Variants of a minibinder against a Rhodanobacteraceae lipocalin-like domain protein

The target was a lipocalin-like domain protein from Rhodanobacteraceae. Its site combined a largely hydrophobic N-terminal helix with a patch of strands and an adjoining proline-rich loop.

Target sequence: MKSAKTFLFALLTLLPIHAVTASEPDKMNTVAAIEGTWTLAFADVKHPDGTRTHDYGDAPKGRLQIDHAGHYSLFVLDNSRPRFAANDKKAGTPGEFRAATLGASAHFGTVDIDPVKGTLTFRIEGATYPNWEGATQVRSYVLSGDVLSYEVPPRPNGDIPMTGWKKLRVD

Starting binder, 70 residues in four helices: MNMFDKIDKYATESDRDKFAKEYVEIMEKYAAAGKLFDNEFLKDMMDLIRKYFPFLNDDDVEAVYYYLIP

Co-folded model of the target and the binder:
Amino acid sequence: MKSAKTFLFALLTLLPIHAVTASEPDKMNTVAAIEGTWTLAFADVKHPDGTRTHDYGDAPKGRLQIDHAGHYSLFVLDNSRPRFAANDKKAGTPGEFRAATLGASAHFGTVDIDPVKGTLTFRIEGATYPNWEGATQVRSYVLSGDVLSYEVPPRPNGDIPMTGWKKLRVD
Amino acid sequence: MNMFDKIDKYATESDRDKFAKEYVEIMEKYAAAGKLFDNEFLKDMMDLIRKYFPFLNDDDVEAVYYYLIP
């Protein structure tokens, strides 16, 4: 009998909804719609009472790059993370280590888009949070002009995390 | 004892197989409906976890949800 950790990880890595619905020719053309370099506009949470908070701070930084083949790199940073007072990466306080960890998210892998279902699917190869490595993340997206935004599935308390990306313009 | 340890100890192979089947069915149902991220999805997933792993407390159930729906 497989361990519970192996069992649950298999479910997390083998989300079948995307593999069943993907079309080879349409996949290549569909990724073109999100190809490019994007800068973070917001990383917020929508609460059940209708309020919205800035959970990566008021002015978060981030970059999402997606190539023609759907290889992506994504990072999001809370600008309010304190500098380490000792100016030594190994010599942080517990609070400094915590803020640097919780205020940063980065991962890379492949991304697929399904415009019929309105979903983005991130298949994560590497991540700053190691529990996401090998995971599949499905996001409900909207692409409106030069803004790509998406929602994370609801948290157990009903909170819906949201991320918005603005395409970098090239002169 | 964390939720992985509890599932290891108290869940049968049959419960795990049934959980896996219904998990896929819920994911497919809501994806096909274009409603993968609404409160009915949240409710159905939480109900599924509680159905097959009734020995889990609320914190454990949330931990399973967070693990499967990152």

At the start, the binder's first two helices and the end of its fourth gathered around the target helix, covering Ala4, Phe7, Leu8 and Leu11. Its middle loop and its third and fourth helices met the target's Val138 to Ser140 strand and Pro153 to Pro156 loop. All structures and shifts in binding described here came from computation, not experiment. Each design was made from the current lead, the best sequence up to that point, and compared with it.

1. The first design carried F19W, and predicted affinity decreased. Phe19, in the binder's second helix, had rested against Phe7 and Leu11 of the target helix. Tryptophan kept the aromatic character, but its larger ring may have fitted that space poorly. The variant could not be placed reliably on the target, and the starting design remained the current lead.

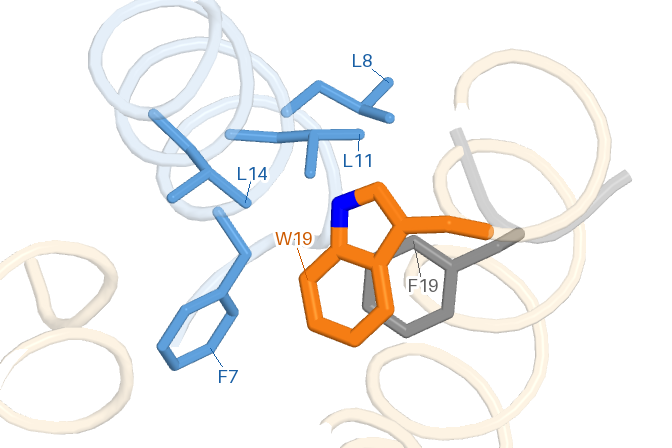
F19W beside target Phe7, Leu8, Leu11 and Leu14, with the old side chain gray, the new one orange and target residues blue. Throughout, dashed lines are the polar contacts of just the one model drawn; only those that persist from model to model count as bonds in the text.

2. F53L also lowered predicted affinity. Phe53, in the loop before the binder's fourth helix, had only grazed the target's Phe7, so direct contact explained little. The ring may have supported the binder's own packing, though there was no dependable model of the leucine complex to check this against.

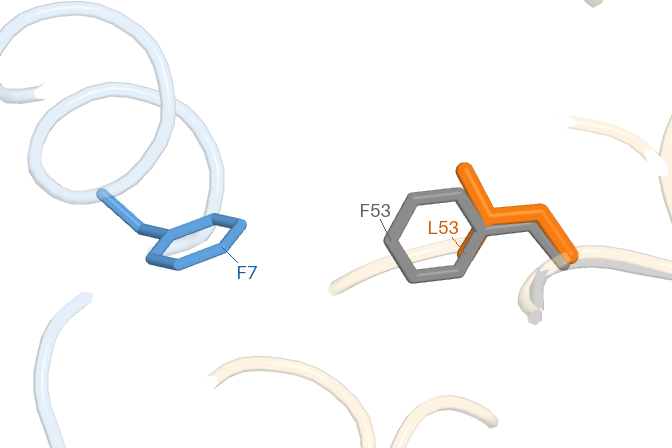
F53L near target Phe7, with the variant overlaid on the earlier design's pose.

3. With F37V, predicted affinity increased, and this design became the current lead. In the binder's middle loop, Phe37 had spread across the target's Val138, Arg139, Ser140, Pro153 and Pro154. Valine instead met target Glu151 and Ile160, while binder Phe41 came to rest on target Pro153. The compact, branched side chain probably let this region settle more comfortably against the strands.

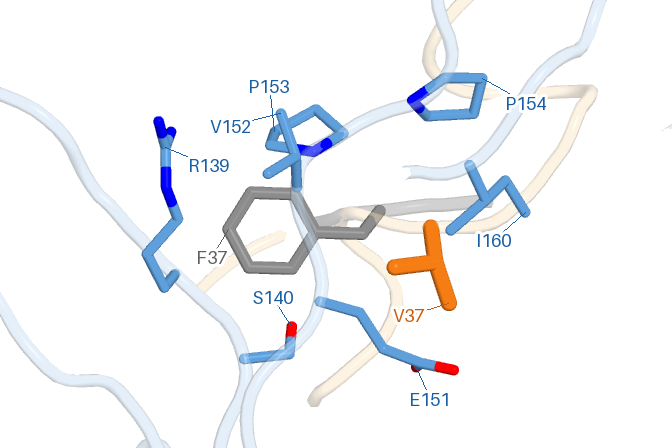
F37V among target Arg139, Ser140, Glu151, Pro153, Pro154 and Ile160.

4. Combining L42E and Y66I caused a large decrease in predicted affinity. Leu42, in the binder's third helix, had covered target Pro154, Arg155 and Pro156, and Tyr66, in the fourth, had leaned on Arg155 and Pro156. No trustworthy pose emerged. A carboxylate would be costly to bury against proline rings, but the pairing left the responsibility unresolved.

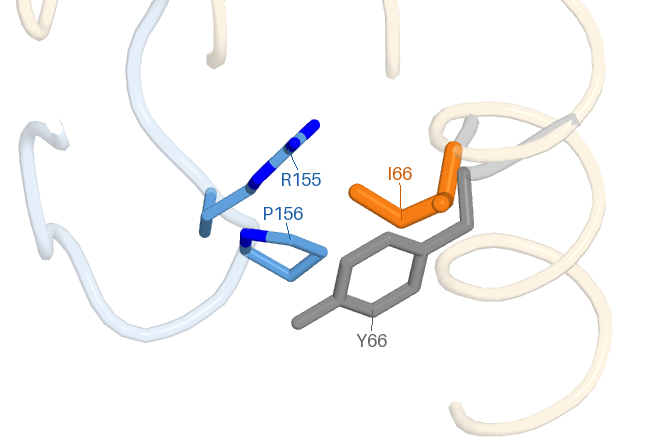
Y66I near target Arg155 and Pro156, superimposed on the earlier design's pose.

5. D38S together with E62K raised predicted affinity, and both were carried forward. Serine in the binder's middle loop skimmed target Pro154 as aspartate had, and lysine in the fourth helix lay against target Pro156 as glutamate had. Binder Ala20 lost its contact with target Leu11. These contacts did not explain the gain. Reducing the acidic binder's negative charge may have helped, but neither change was tested alone.

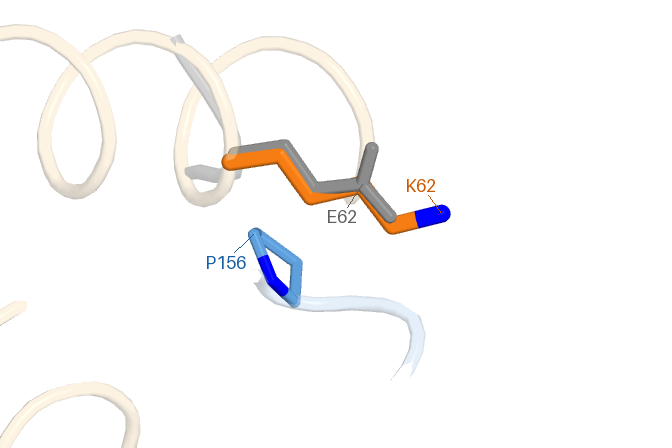
E62K beside target Pro156.

6. When Y65L and Y67W were made together, predicted affinity fell sharply. Both sat in the binder's fourth helix, where Tyr65 had lain along target Pro154 to Pro156 and hydrogen-bonded to the Pro154 backbone, and Tyr67 had met target Leu8, Phe9 and Leu12. A leucine side chain could not supply that bond, and tryptophan may have crowded the target helix. With the bound arrangement uncertain, either could have been responsible.

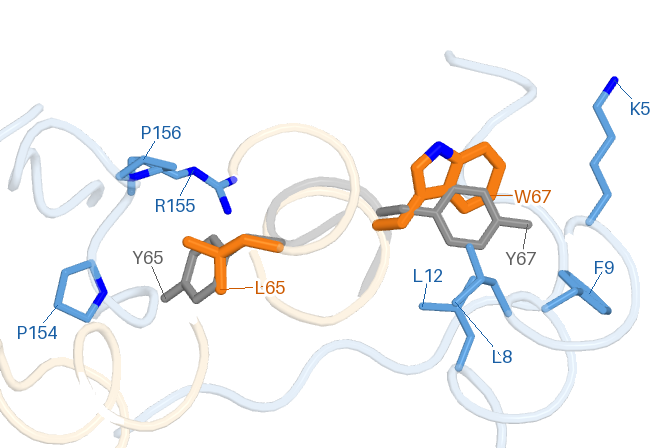
Y65L and Y67W on the earlier design's pose, with target Leu8, Phe9, Leu12 and Pro154 to Pro156.

7. The next design paired L36G with K62Y, and its predicted affinity was far lower. Leu36, in the binder's middle loop, had lightly touched target Thr119, Val138, Pro153 and Pro154, while binder Lys62 had rested on Pro156. Glycine could have loosened the loop, and a rigid ring may have been awkward at position 62. The complex was too uncertain to distinguish these ideas.

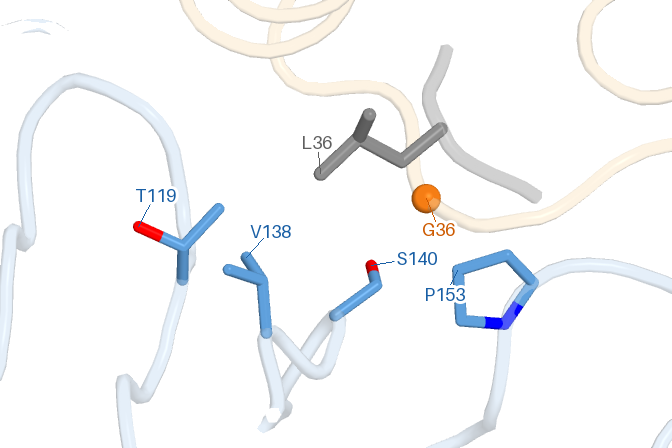
L36G on the earlier design's pose, near target Thr119, Val138, Ser140 and Pro153.

8. V37Y with K62Y likewise produced a steep decrease in predicted affinity. Binder Val37 had fitted against target Glu151 and Ile160, and Lys62 against target Pro156, but neither tyrosine could be located with confidence. Position 37 regained the kind of bulk whose removal had helped in design 3. Still, K62Y was shared with design 7 and could have contributed to both losses.

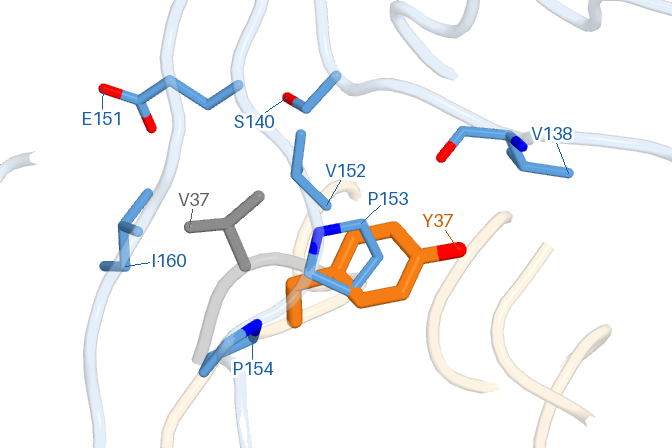
V37Y overlaid on the earlier design's pose, among target Val138, Ser140, Glu151, Pro153 and Ile160.

9. Y23L plus P70W reduced predicted affinity greatly. In the binder's second helix, Leu23 kept the tyrosine's contact with target Leu11 and added Leu15. The terminal Pro70 had touched target Leu12 and made a backbone hydrogen bond to Arg139. Tryptophan instead reached target Val152, Arg155 and Pro161 and bonded to the backbone of Pro153 and Pro154. Other contacts appeared too, but binder Phe41, Tyr65 and Leu68 lost their packing against target Pro153, Arg155 and Leu8, respectively. The rearrangement apparently cost more than it returned.

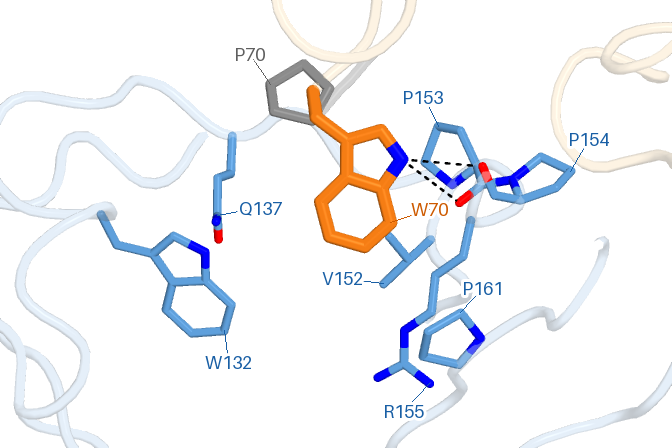
P70W with target Trp132, Gln137, Val152 to Arg155 and Pro161.

10. Y66S increased predicted affinity and joined the current lead. The tyrosine in the binder's fourth helix had pressed against target Arg155 and Pro156, whereas serine only brushed Pro156. Contact alone therefore did not account for the gain. A small polar residue may have relieved crowding beside the target loop, where neighbouring binder Tyr65 already supplied a ring.

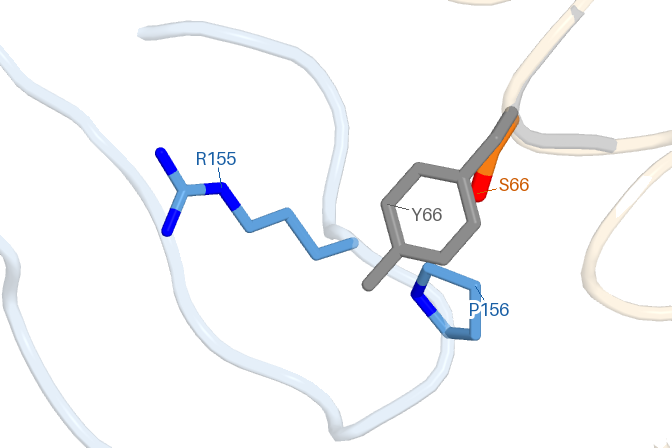
Y66S beside target Arg155 and Pro156.

11. With V37A and L42R, predicted affinity dropped a long way. Binder Ala37 retained target Glu151 but no longer reached Ile160. Binder Arg42 kept the leucine's contacts with target Pro154 and Pro156, adding Gly158 and a hydrogen bond to the Pro156 backbone. Lost hydrophobic packing or the cost of burying a charge may have outweighed that bond. As in design 4, the charge at position 42 came with another change and could not be blamed alone.

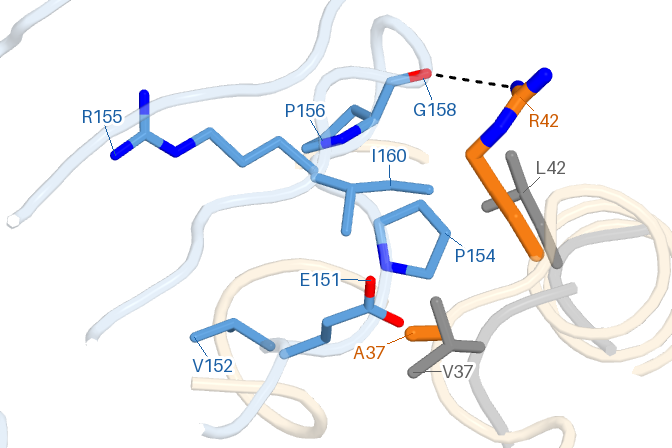
V37A and L42R with target Glu151, Pro154, Pro156, Gly158 and Ile160.

12. L36V on its own led to a large decrease in predicted affinity. Leucine's light touches on target Thr119, Val138, Pro153 and Pro154 gave way to firmer valine packing on Pro153. Binder Val37 gained target Ser140, while binder Met27 lost target Leu15. The shorter, beta-branched residue may have shifted the middle loop and the preceding helix, suggesting that Leu36 mattered for positioning.

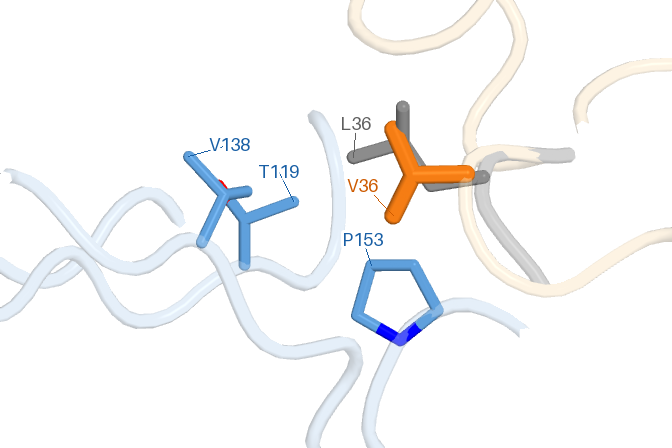
L36V near target Thr119, Val138 and Pro153.

13. Y67F left predicted affinity essentially unchanged and was not adopted. Phenylalanine in the binder's fourth helix met target Leu8, Phe9 and Leu12 just as tyrosine had. On this hydrophobic face the ring appeared to do the work, with little contribution from the hydroxyl.

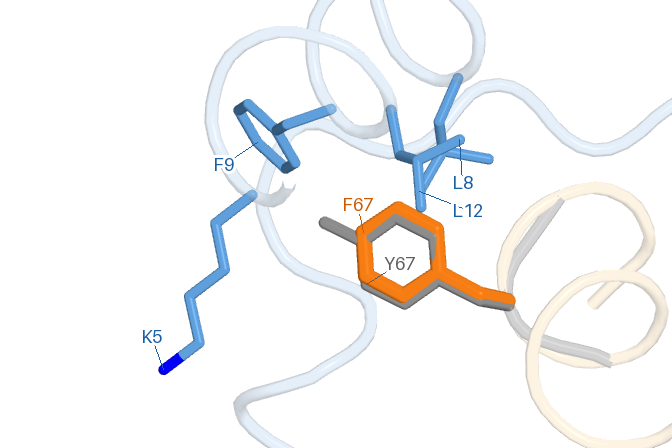
Y67F beside target Lys5, Leu8, Phe9 and Leu12.

14. After P70M, predicted affinity was much lower. Methionine at the binder's C-terminus preserved the contact with target Leu12 and the backbone hydrogen bond to Arg139, but lost Gln137. Binder Leu42 also came away from target Pro154. Proline's compact, constrained ring may have held the terminus between the target's helix and strands, a reading consistent with the rearrangement around tryptophan in design 9.

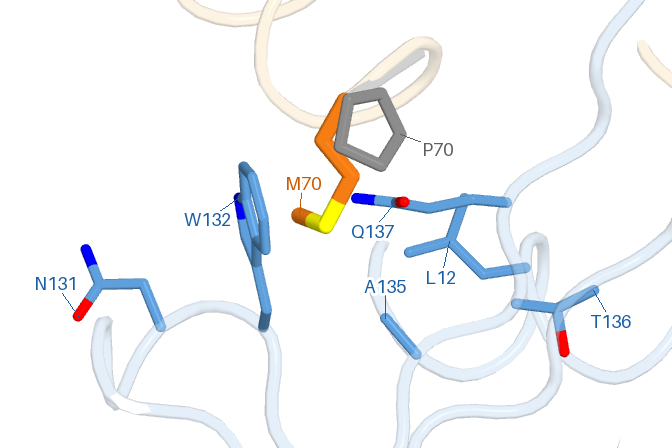
P70M among target Leu12, Trp132, Ala135, Thr136 and Gln137.

15. A32Q made no appreciable difference to predicted affinity. Alanine, late in the binder's second helix, had scarcely reached target Lys117, and the longer glutamine lay against it. Contact between flexible polar side chains at the rim was probably worth little, and the current lead kept alanine.

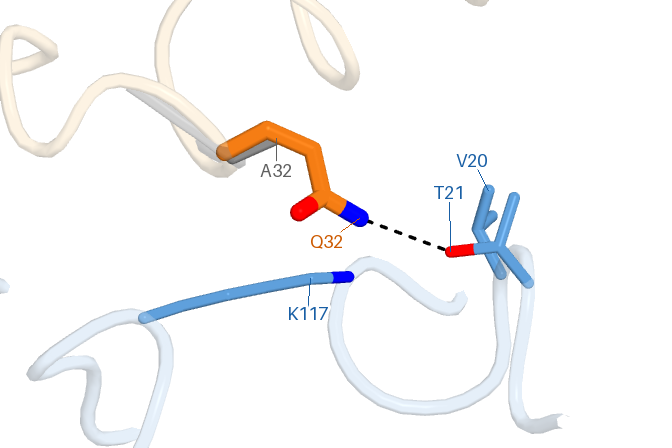
A32Q near target Val20, Thr21 and Lys117.

16. F41L decreased predicted affinity sharply. Phe41, in the binder's third helix, had sat against target Pro153, which leucine hardly reached, and binder Leu42 lost its contact with target Pro156. Aromatic faces pair well with proline rings, so the position seemed to need that broad, flat surface as well as hydrophobicity.

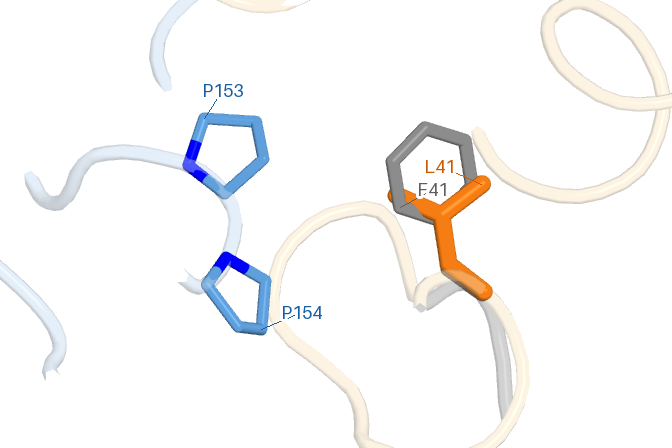
F41L beside target Pro153 and Pro154.

17. The design bearing M27R showed a large fall in predicted affinity. Methionine in the binder's second helix had contacted target Leu15, whereas arginine left it and only glanced off Val138. Binder Tyr23 also lost Leu15, although binder Glu28 gained target Ile17. A charged group was probably a poor match for this nonpolar stretch.

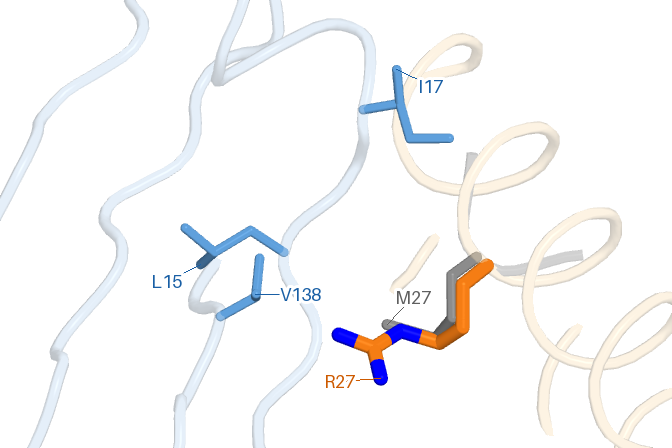
M27R with target Leu15, Ile17 and Val138.

18. With R16Y, predicted affinity stayed about level, and the change was not kept. Arg16, in the binder's second helix, had touched target Met1 and Phe7 and hydrogen-bonded to the Lys2 backbone. Tyrosine lay against Lys2 and Phe7 without that bond, and binder Asp8 lost its packing on target Ala4. Aromatic contact may have roughly offset these losses.

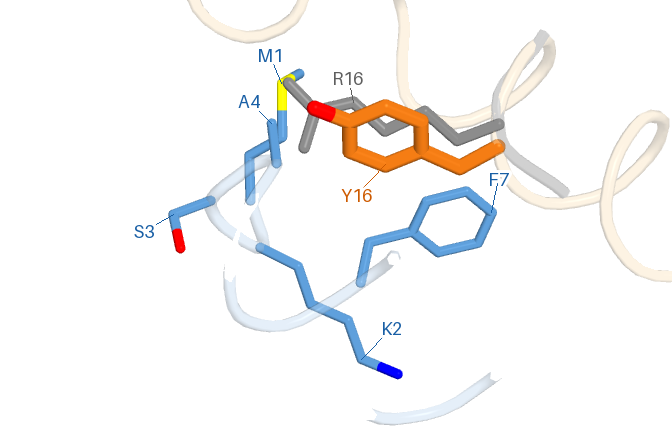
R16Y near target Met1, Lys2, Ala4 and Phe7.

The best overall was design 10, which carried F37V, D38S, E62K and Y66S. Its predicted affinity was far above that of the start, and its interface was modelled with confidence.

Final sequence: MNMFDKIDKYATESDRDKFAKEYVEIMEKYAAAGKLVSNEFLKDMMDLIRKYFPFLNDDDVKAVYSYLIP

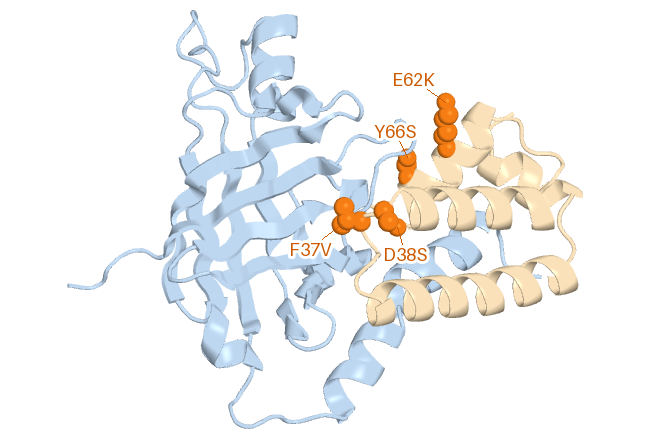
The whole final complex, with the target pale blue, the binder pale orange and side chains that differ from the start as orange spheres.

Along the target's N-terminal helix, the predictions favored a closely fitted hydrophobic surface. Binder Phe19 covered target Phe7 and Leu11, binder Tyr23 and Met27 met target Leu15, and either tyrosine or phenylalanine served at position 67. Binder Met3, Phe4, Ile7, Asp8 and Leu68 also lined this helix but were never varied. Position 16 accepted arginine or tyrosine, and position 32, at the rim, alanine or glutamine.

At the target's strands and proline-rich loop, they favored a binder with valine at 37, leucine at 36, an aromatic ring at 41, a small residue such as serine at 66 and proline at 70, with Ser38 and Lys62 supported as a pair. Binder Leu42 and the hydrogen-bonding Tyr65 looked worth keeping, though they were altered only in paired changes. The clearest things to avoid were extra bulk at 19, charge at 27, a shorter side chain at 36, leucine for phenylalanine at 41 or 53, and a flexible replacement for Pro70. Charge at 42 and tyrosine at 37 or 62 were suspect on weaker evidence. Throughout, predicted affinity seemed to depend more on the fit of a side chain than on how much of the target it touched.